Shaping a minibinder against a YdhG-like protein

The starting design is an 86-residue minibinder whose strands, loops and helix rest against a YdhG-like domain-containing protein from the Terrabacteria group. All structures and binding outcomes here are computed predictions, not measurements.

Target sequence: MNEIDQYILQYPLELQHKLQEIRNIIKEAAPEATEKISWRMPTFYLNGNLVHFALHKAHIGFYPGAEGVEQFKHKLGDYKYSKGAIQFPLSKPLPKELITEIVKFRVVENNNK

Starting design: MYKVILERLSENTWKLEISSGGKYIVKAIIKKRKSKNGEIYYDADIAIKNLETGKVLFVPLDLADSIEEVIAMGIEYLENAEEFEQ

The predicted pose of the binder on its target:
Amino acid sequence: MNEIDQYILQYPLELQHKLQEIRNIIKEAAPEATEKISWRMPTFYLNGNLVHFALHKAHIGFYPGAEGVEQFKHKLGDYKYSKGAIQFPLSKPLPKELITEIVKFRVVENNNK
Amino acid sequence: MYKVILERLSENTWKLEISSGGKYIVKAIIKKRKSKNGEIYYDADIAIKNLETGKVLFVPLDLADSIEEVIAMGIEYLENAEEFEQ
Repeated sequence: MNEIDQYILQYPLELQHKLQEIRNIIKEAAPEATEKISWRMPTFYLNGNLVHFALHKAHIGFYPGAEGVEQFKHKLGDYKYSKGAIQFPLSKPLPKELITEIVKFRVVENNNK
Repeated sequence: MYKVILERLSENTWKLEISSGGKYIVKAIIKKRKSKNGEIYYDADIAIKNLETGKVLFVPLDLADSIEEVIAMGIEYLENAEEFEQ
């Protein structure tokens, strides 16, 4: 059982399903990335930290880094975002295609470092 | 015992510093933002500085519902700074 499994298991089953959903979207988009905990958050790693995600009270925080947010902010619609984080409300379906695009952008970015 | 300094730089921007007399401090720039729905939130650019080495760690960027929440996050980062530096 890896560290991300342990992170997910601490939450109620409904939340576990949602956390597994975003984890699987990221894993599918970045099949060569490895999983770890960094900053106390589930983290995907590929030539450096790739993306993080974490459960908050009413949303999942997605942390693709500043360039990941900047390059995609025209596609964020009503999602709240900071310089390096995007909030996905727990009340809404995860935007699988958007997350996939952002992760693939970050994969290309990290492979060019 | 935490020393919290919050300085307003402009209508929507604050500078935050948190220290406890140890070797780490937390610094943040906080920006008030408004979502498309009119919801107010705060974009915080948070860093941890090791005063003995000068090393700076940039926290993955967070947002918050209030300045109080940013301060609470900053205190948590300060309390655990040695763990995050490793």

The binder's Ile48, Leu57, Val59, Pro60, Tyr77 and Phe84 gather around target Trp39, and its helix meets target Arg40. Its strands lie against the target loop from Lys80 to Lys83. Below, residues belong to the binder unless marked as the target's. Each candidate is made from, and compared with, the parent, meaning the best design so far.

Q: Loop residue Leu61 grazes target Tyr63, Ser82 and Ala85. Does serine in its place make binding less effective?

A: No, far more effective, by prediction, and this becomes the parent. Ser61 hydrogen-bonds to target Ser82 and the target's Gly84 backbone, and rests against target Lys83. A small hydroxyl probably suits this polar loop better than leucine.

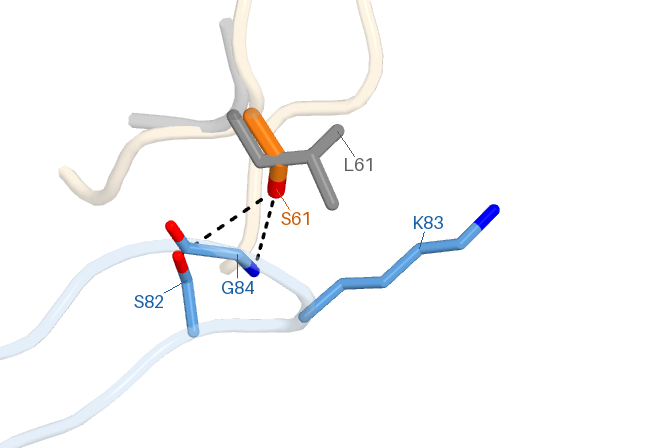
Serine (orange) in place of Leu61 (gray), with target Ser82, Lys83 and Gly84 (blue). Dashes in these pictures mark polar contacts in a single prediction; the text goes by what most predictions agree on, which may be fewer bonds.

Q: Pro60 touches target Trp39 and Met41, and Asp62 hydrogen-bonds to target Tyr63. Do aspartate in place of Pro60 and asparagine in place of Asp62 help or hurt?

A: They hurt predicted binding greatly. No reliable binding arrangement emerges, so contacts cannot explain the loss.

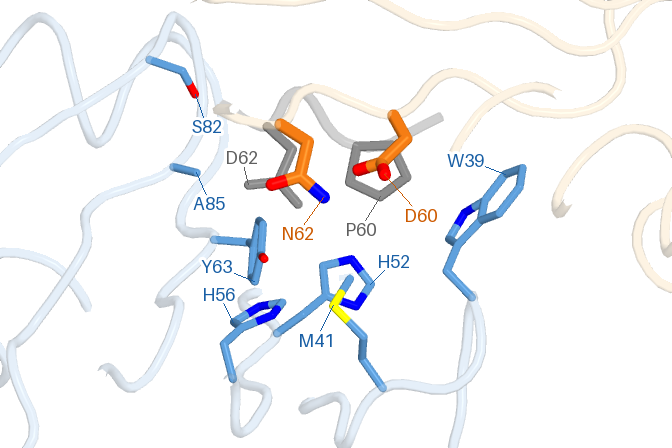
Aspartate and asparagine in place of Pro60 and Asp62, overlaid on the parent's pose, with target Trp39, Met41 and Tyr63.

Q: Ile48, like Pro60, touches target Trp39. Where does a candidate stand with leucine in place of Ile48 and lysine in place of Pro60?

A: Far behind the parent, as modelled. Lys60 meets target Met41 and Tyr63, but positions 48, 57, 59, 60 and 77 all lose target Trp39. Breaking this nonpolar cluster is the likely cost.

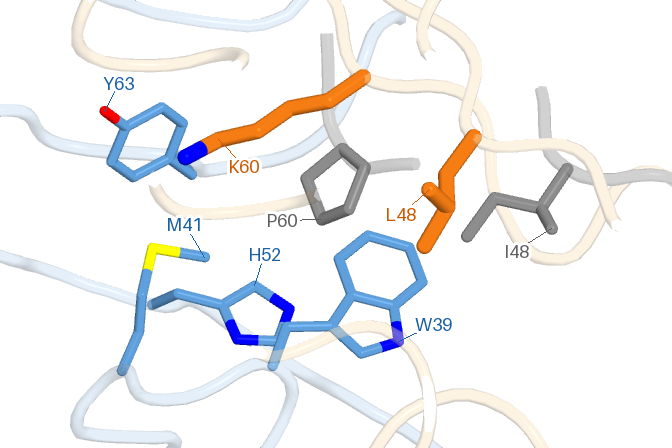
Leucine and lysine in place of Ile48 and Pro60, with target Trp39, Met41 and Tyr63.

Q: Strand residue Ala28 has no lasting target contact. Does isoleucine in its place weaken binding?

A: No, predicted binding improves, and Ile28 is kept. It also stays off the target, but the Asp62 backbone gains a hydrogen bond to target Ser82. The larger side chain may steady the fold.

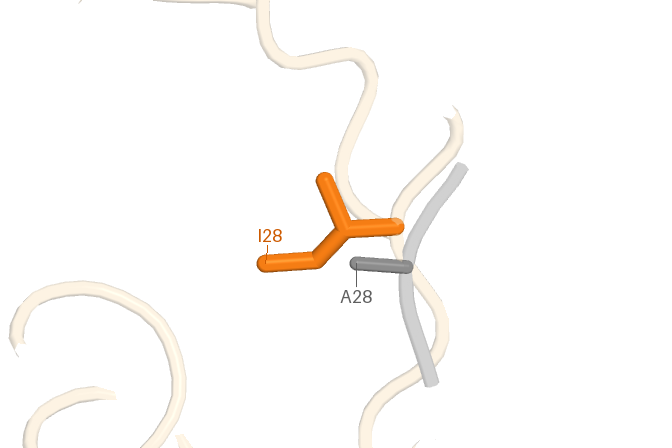
Isoleucine in place of Ala28.

Q: Asp45 forms a salt bridge with target Lys83, and Tyr77 leans on target Trp39. Do asparagine in place of Asp45 and phenylalanine in place of Tyr77 help or hurt?

A: They hurt, by prediction. Phe77 keeps its contact, but neutral Asn45 loses the bridge, and Ser61 loses its bond to target Gly84. The missing charge is a plausible cause, though untested alone.

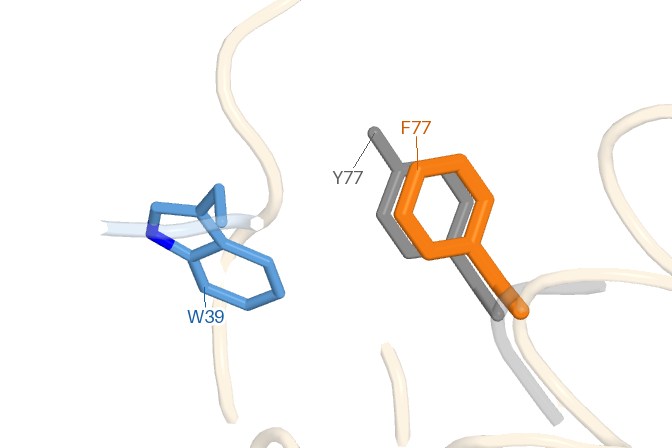
Phenylalanine in place of Tyr77, with target Trp39.

Q: Lys31 makes no consistent target contact, and Phe58 only brushes target Trp39. Where do glutamate in place of Lys31 and glutamine in place of Phe58 leave the design?

A: Ahead in predicted binding, and both carry forward. Contacts are essentially unchanged and do not explain the gain.

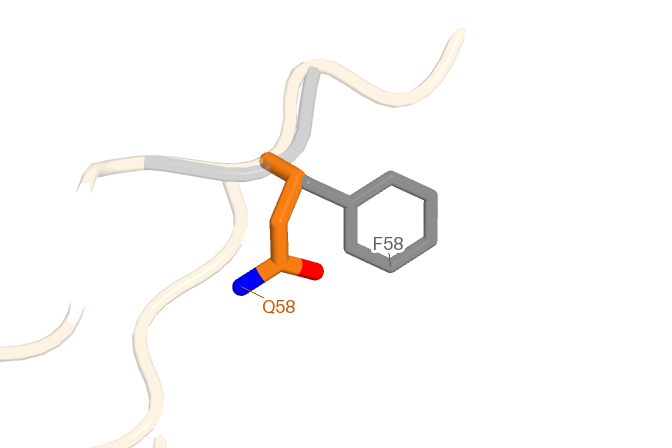
Glutamine in place of Phe58.

Q: Helix residue Val70 sits off the interface. Does alanine in its place make the binder less effective?

A: No, about equally effective as computed, so the parent stays. Ala70 also sits apart. Ser35 gains contact with target Lys80, while Asp65 loses a salt bridge to it and Tyr41 stops packing against target Tyr81.

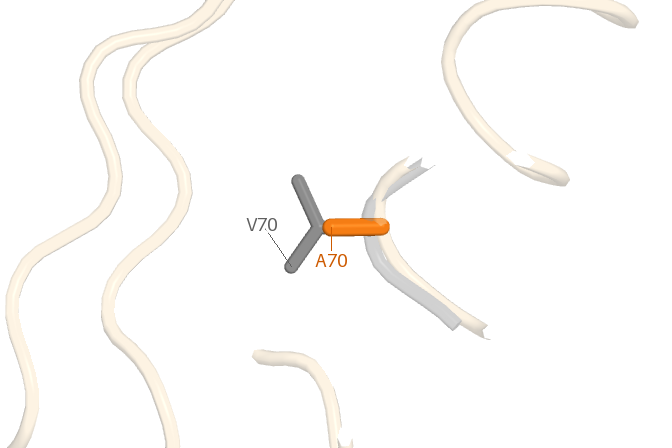
Alanine in place of Val70.

Q: Phe84, on the helix, lies against target Trp39 and Arg40. Does valine in its place help or hurt?

A: It hurts predicted binding. Val84 reaches both residues, but Tyr77 loses target Trp39. The broad aromatic ring may help organize this cluster.

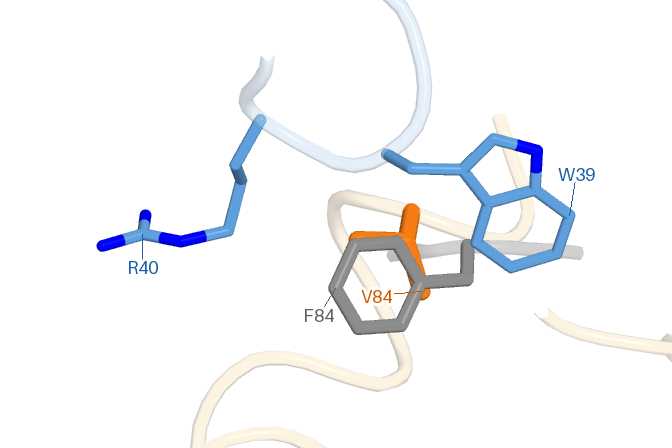
Valine in place of Phe84, with target Trp39 and Arg40.

Q: Ser61 hydrogen-bonds to target Ser82 and touches target Lys83. Where does a candidate with leucine back in its place stand?

A: Behind the parent, as modelled. Leu61 lies against target Lys83 and Gly84, and Asp43 and Pro60 gain contacts, but extra packing apparently cannot replace the hydrogen bond.

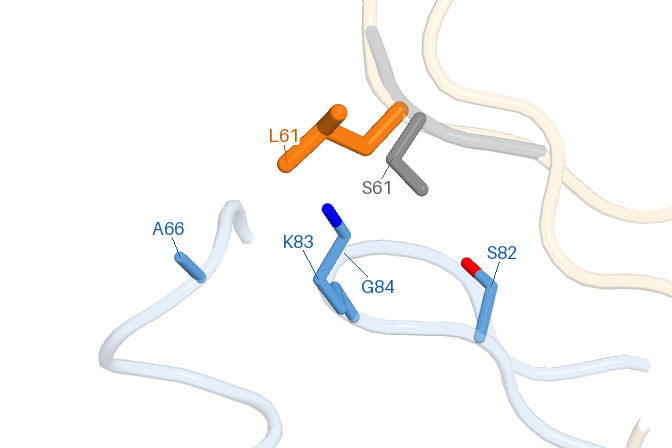
Leucine in place of Ser61, with target Ser82, Lys83 and Gly84.

Q: Asp43 touches target Ser82 and hydrogen-bonds to the target's Lys83 backbone, while Glu76 grazes target Arg40. Do isoleucine in place of Asp43 and methionine in place of Glu76 weaken binding?

A: Yes, by prediction. Ile43 still touches target Ser82, but its side chain cannot hydrogen-bond, and Met76 makes no lasting contact. Arg33 gains a bond to the target's Tyr81 backbone, while Tyr41, Pro60 and Asp62 lose contacts. Poorer pairing with the target loop may be responsible.

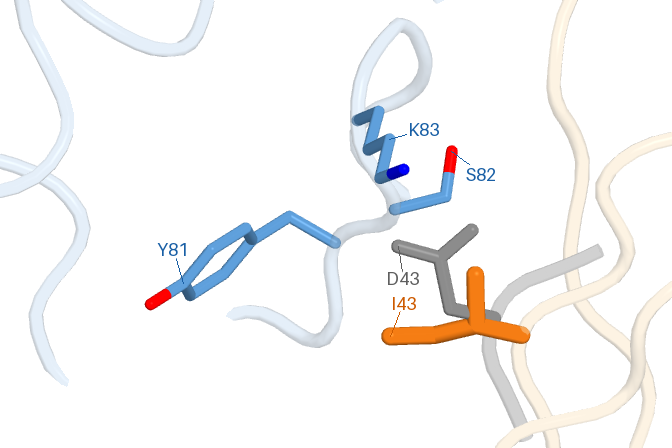
Isoleucine in place of Asp43, with target Tyr81, Ser82 and Lys83.

Q: Asp43 bonds to the target's Lys83 backbone, and Asp62 to target Tyr63 and Ser82. Do glutamate in place of Asp43 and serine in place of Asp62 help or hurt?

A: They hurt predicted binding greatly. Glu43 preserves its contacts, but Ser62 loses both bonds and Ser61 slips off target Lys83. This points toward position 62 without isolating it.

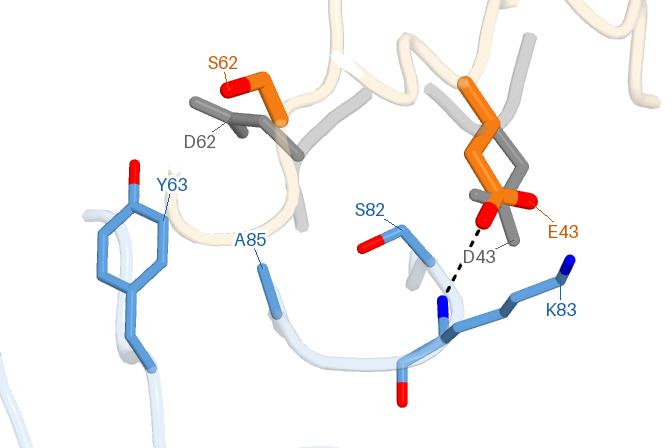
Glutamate and serine in place of Asp43 and Asp62, with target Tyr63, Ser82 and Lys83.

Q: Pro60 sits in a loop against target Trp39 and Met41. Where does isoleucine in its place leave the design?

A: Far behind the parent, as computed. Ile60 finds no stable contact, and Val59, Ser61 and Asn80 also lose packing. Proline's ring restricts the backbone and probably holds this loop in shape.

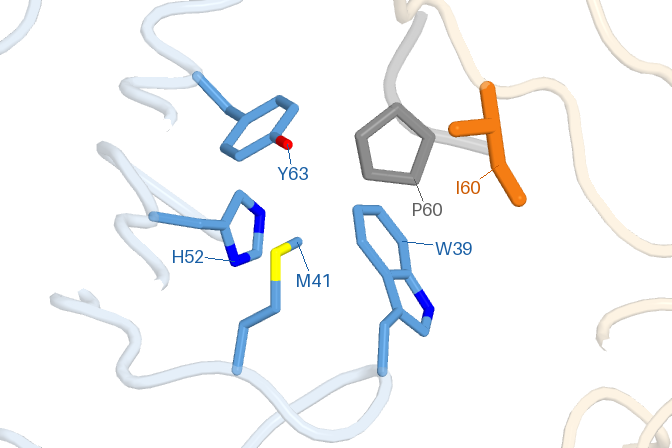
Isoleucine in place of Pro60, with target Trp39 and Met41.

Q: Asn80 rests against target Arg40 and hydrogen-bonds to it. Does glutamine in place of Asn80 make binding less effective?

A: No, predicted binding is about equal, and the parent stays. Gln80 keeps the packing without the bond, suggesting that this bond adds little.

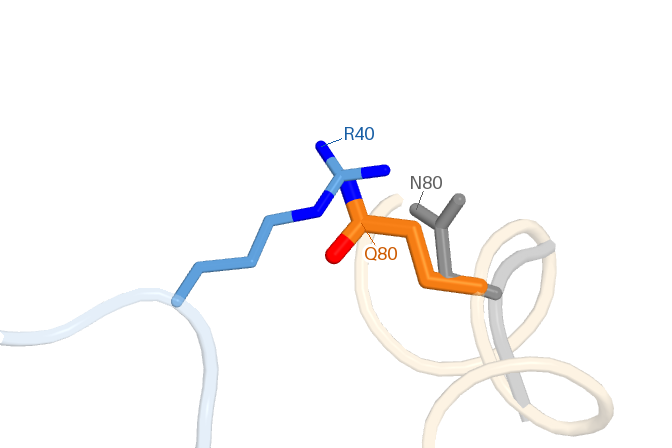
Glutamine in place of Asn80, with target Arg40.

Q: Strand residue Leu63 nestles among target Lys80, Tyr81, Ser82, Ala85 and Gln87. Does asparagine in its place help or hurt?

A: It hurts greatly, by prediction. Asn63 hydrogen-bonds to target Gln87 but loses target Lys80, Tyr81 and Ala85, and Asp62 loses its bond to target Ser82. This site seems to need nonpolar bulk.

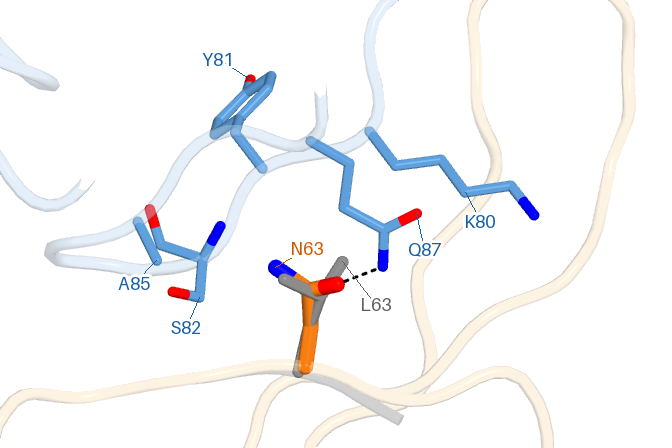
Asparagine in place of Leu63, with target Lys80, Ser82 and Gln87.

Q: Val59 touches target Trp39, and Leu63 occupies the site just described. Where does a candidate stand with proline in place of Val59 and methionine in place of Leu63?

A: Ahead in predicted binding, and it becomes the parent. Pro59 retains target Trp39, Met63 adds target Ile86, and Pro60 gains target Tyr63, though Ser61 leaves target Lys83. A stiffer loop, methionine's longer reach, or both could contribute.

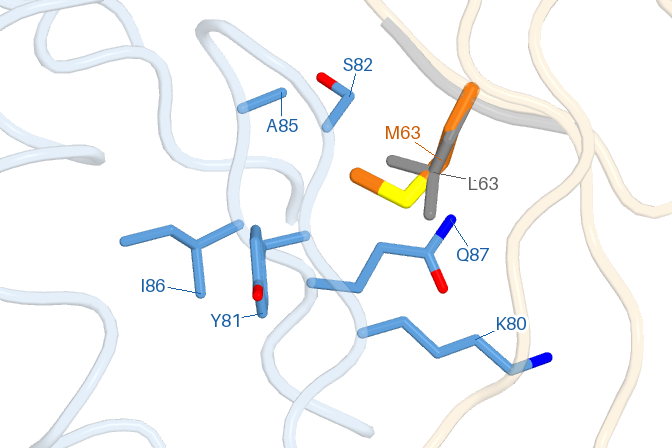
Methionine in place of Leu63, with target Tyr81, Ile86 and Gln87.

Q: Pro60 now contacts target Trp39, Met41, His52 and Tyr63. Does valine in its place weaken binding?

A: Yes, as modelled. Val60 keeps the other contacts but loses target Trp39, as do Ile48 and Tyr77. Nonpolar character alone again seems unable to replace proline's shape.

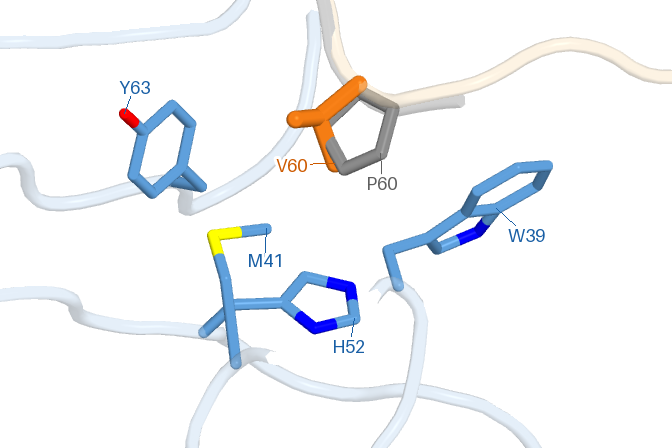
Valine in place of Pro60, with target Trp39, Met41, His52 and Tyr63.

Q: Asp62 bonds to target Tyr63 and Ser82, and Phe84 meets target Trp39 and Arg40. Do glycine in place of Asp62 and methionine in place of Phe84 help or hurt?

A: They hurt predicted binding greatly. Gly62 merely brushes target Ser82. Met84 keeps both partners, but Ile48 and Tyr77 lose target Trp39. Lost hydrogen bonds and a looser cluster may both matter.

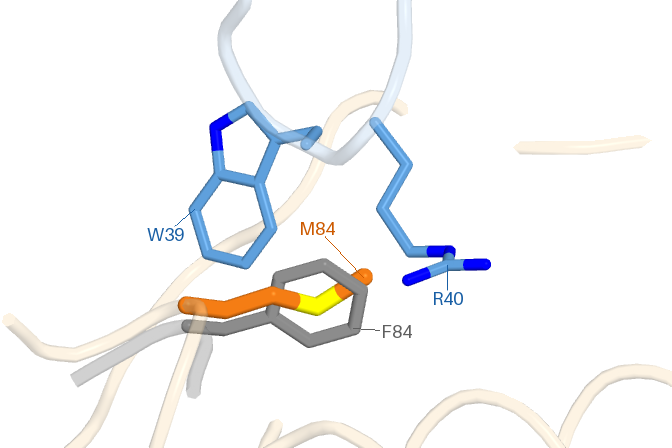
Methionine in place of Phe84, with target Trp39 and Arg40.

The best design overall carries Ile28, Glu31, Gln58, Pro59, Ser61 and Met63. It is predicted to bind far better than the starting design, with a confidently modelled interface.

Final design: MYKVILERLSENTWKLEISSGGKYIVKIIIEKRKSKNGEIYYDADIAIKNLETGKVLQPPSDMADSIEEVIAMGIEYLENAEEFEQ

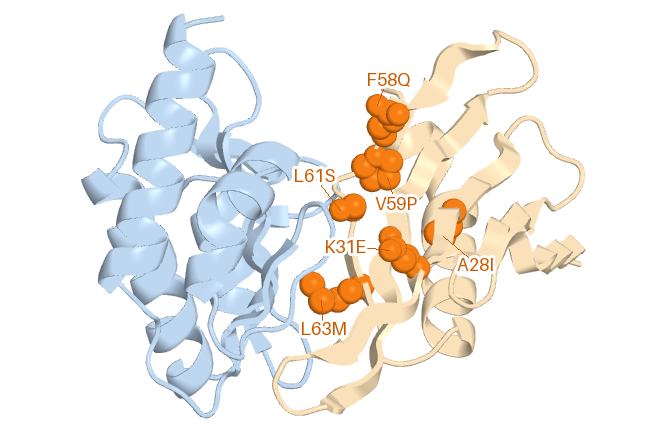
The final complex, with the target pale blue, the binder pale orange and the changed side chains as orange spheres.

The predictions favor a nonpolar cluster around target Trp39, with proline at binder position 60 and phenylalanine at 84, supported by Ile48, Leu57, Pro59 and Tyr77. They favor a small hydrogen-bonding serine at 61 and a bulky nonpolar residue, leucine or methionine, at 63. Aspartates at 43, 45 and 62 appear to suit the target's Lys83 backbone, Lys83 charge and Tyr63 respectively, although that evidence comes from paired substitutions. Away from the interface, isoleucine is favored over alanine at 28. The predictions argue against replacing Pro60, shrinking Phe84, putting leucine at 61, giving up the bonds of Asp62, or trading nonpolar packing at 63 for a hydrogen bond.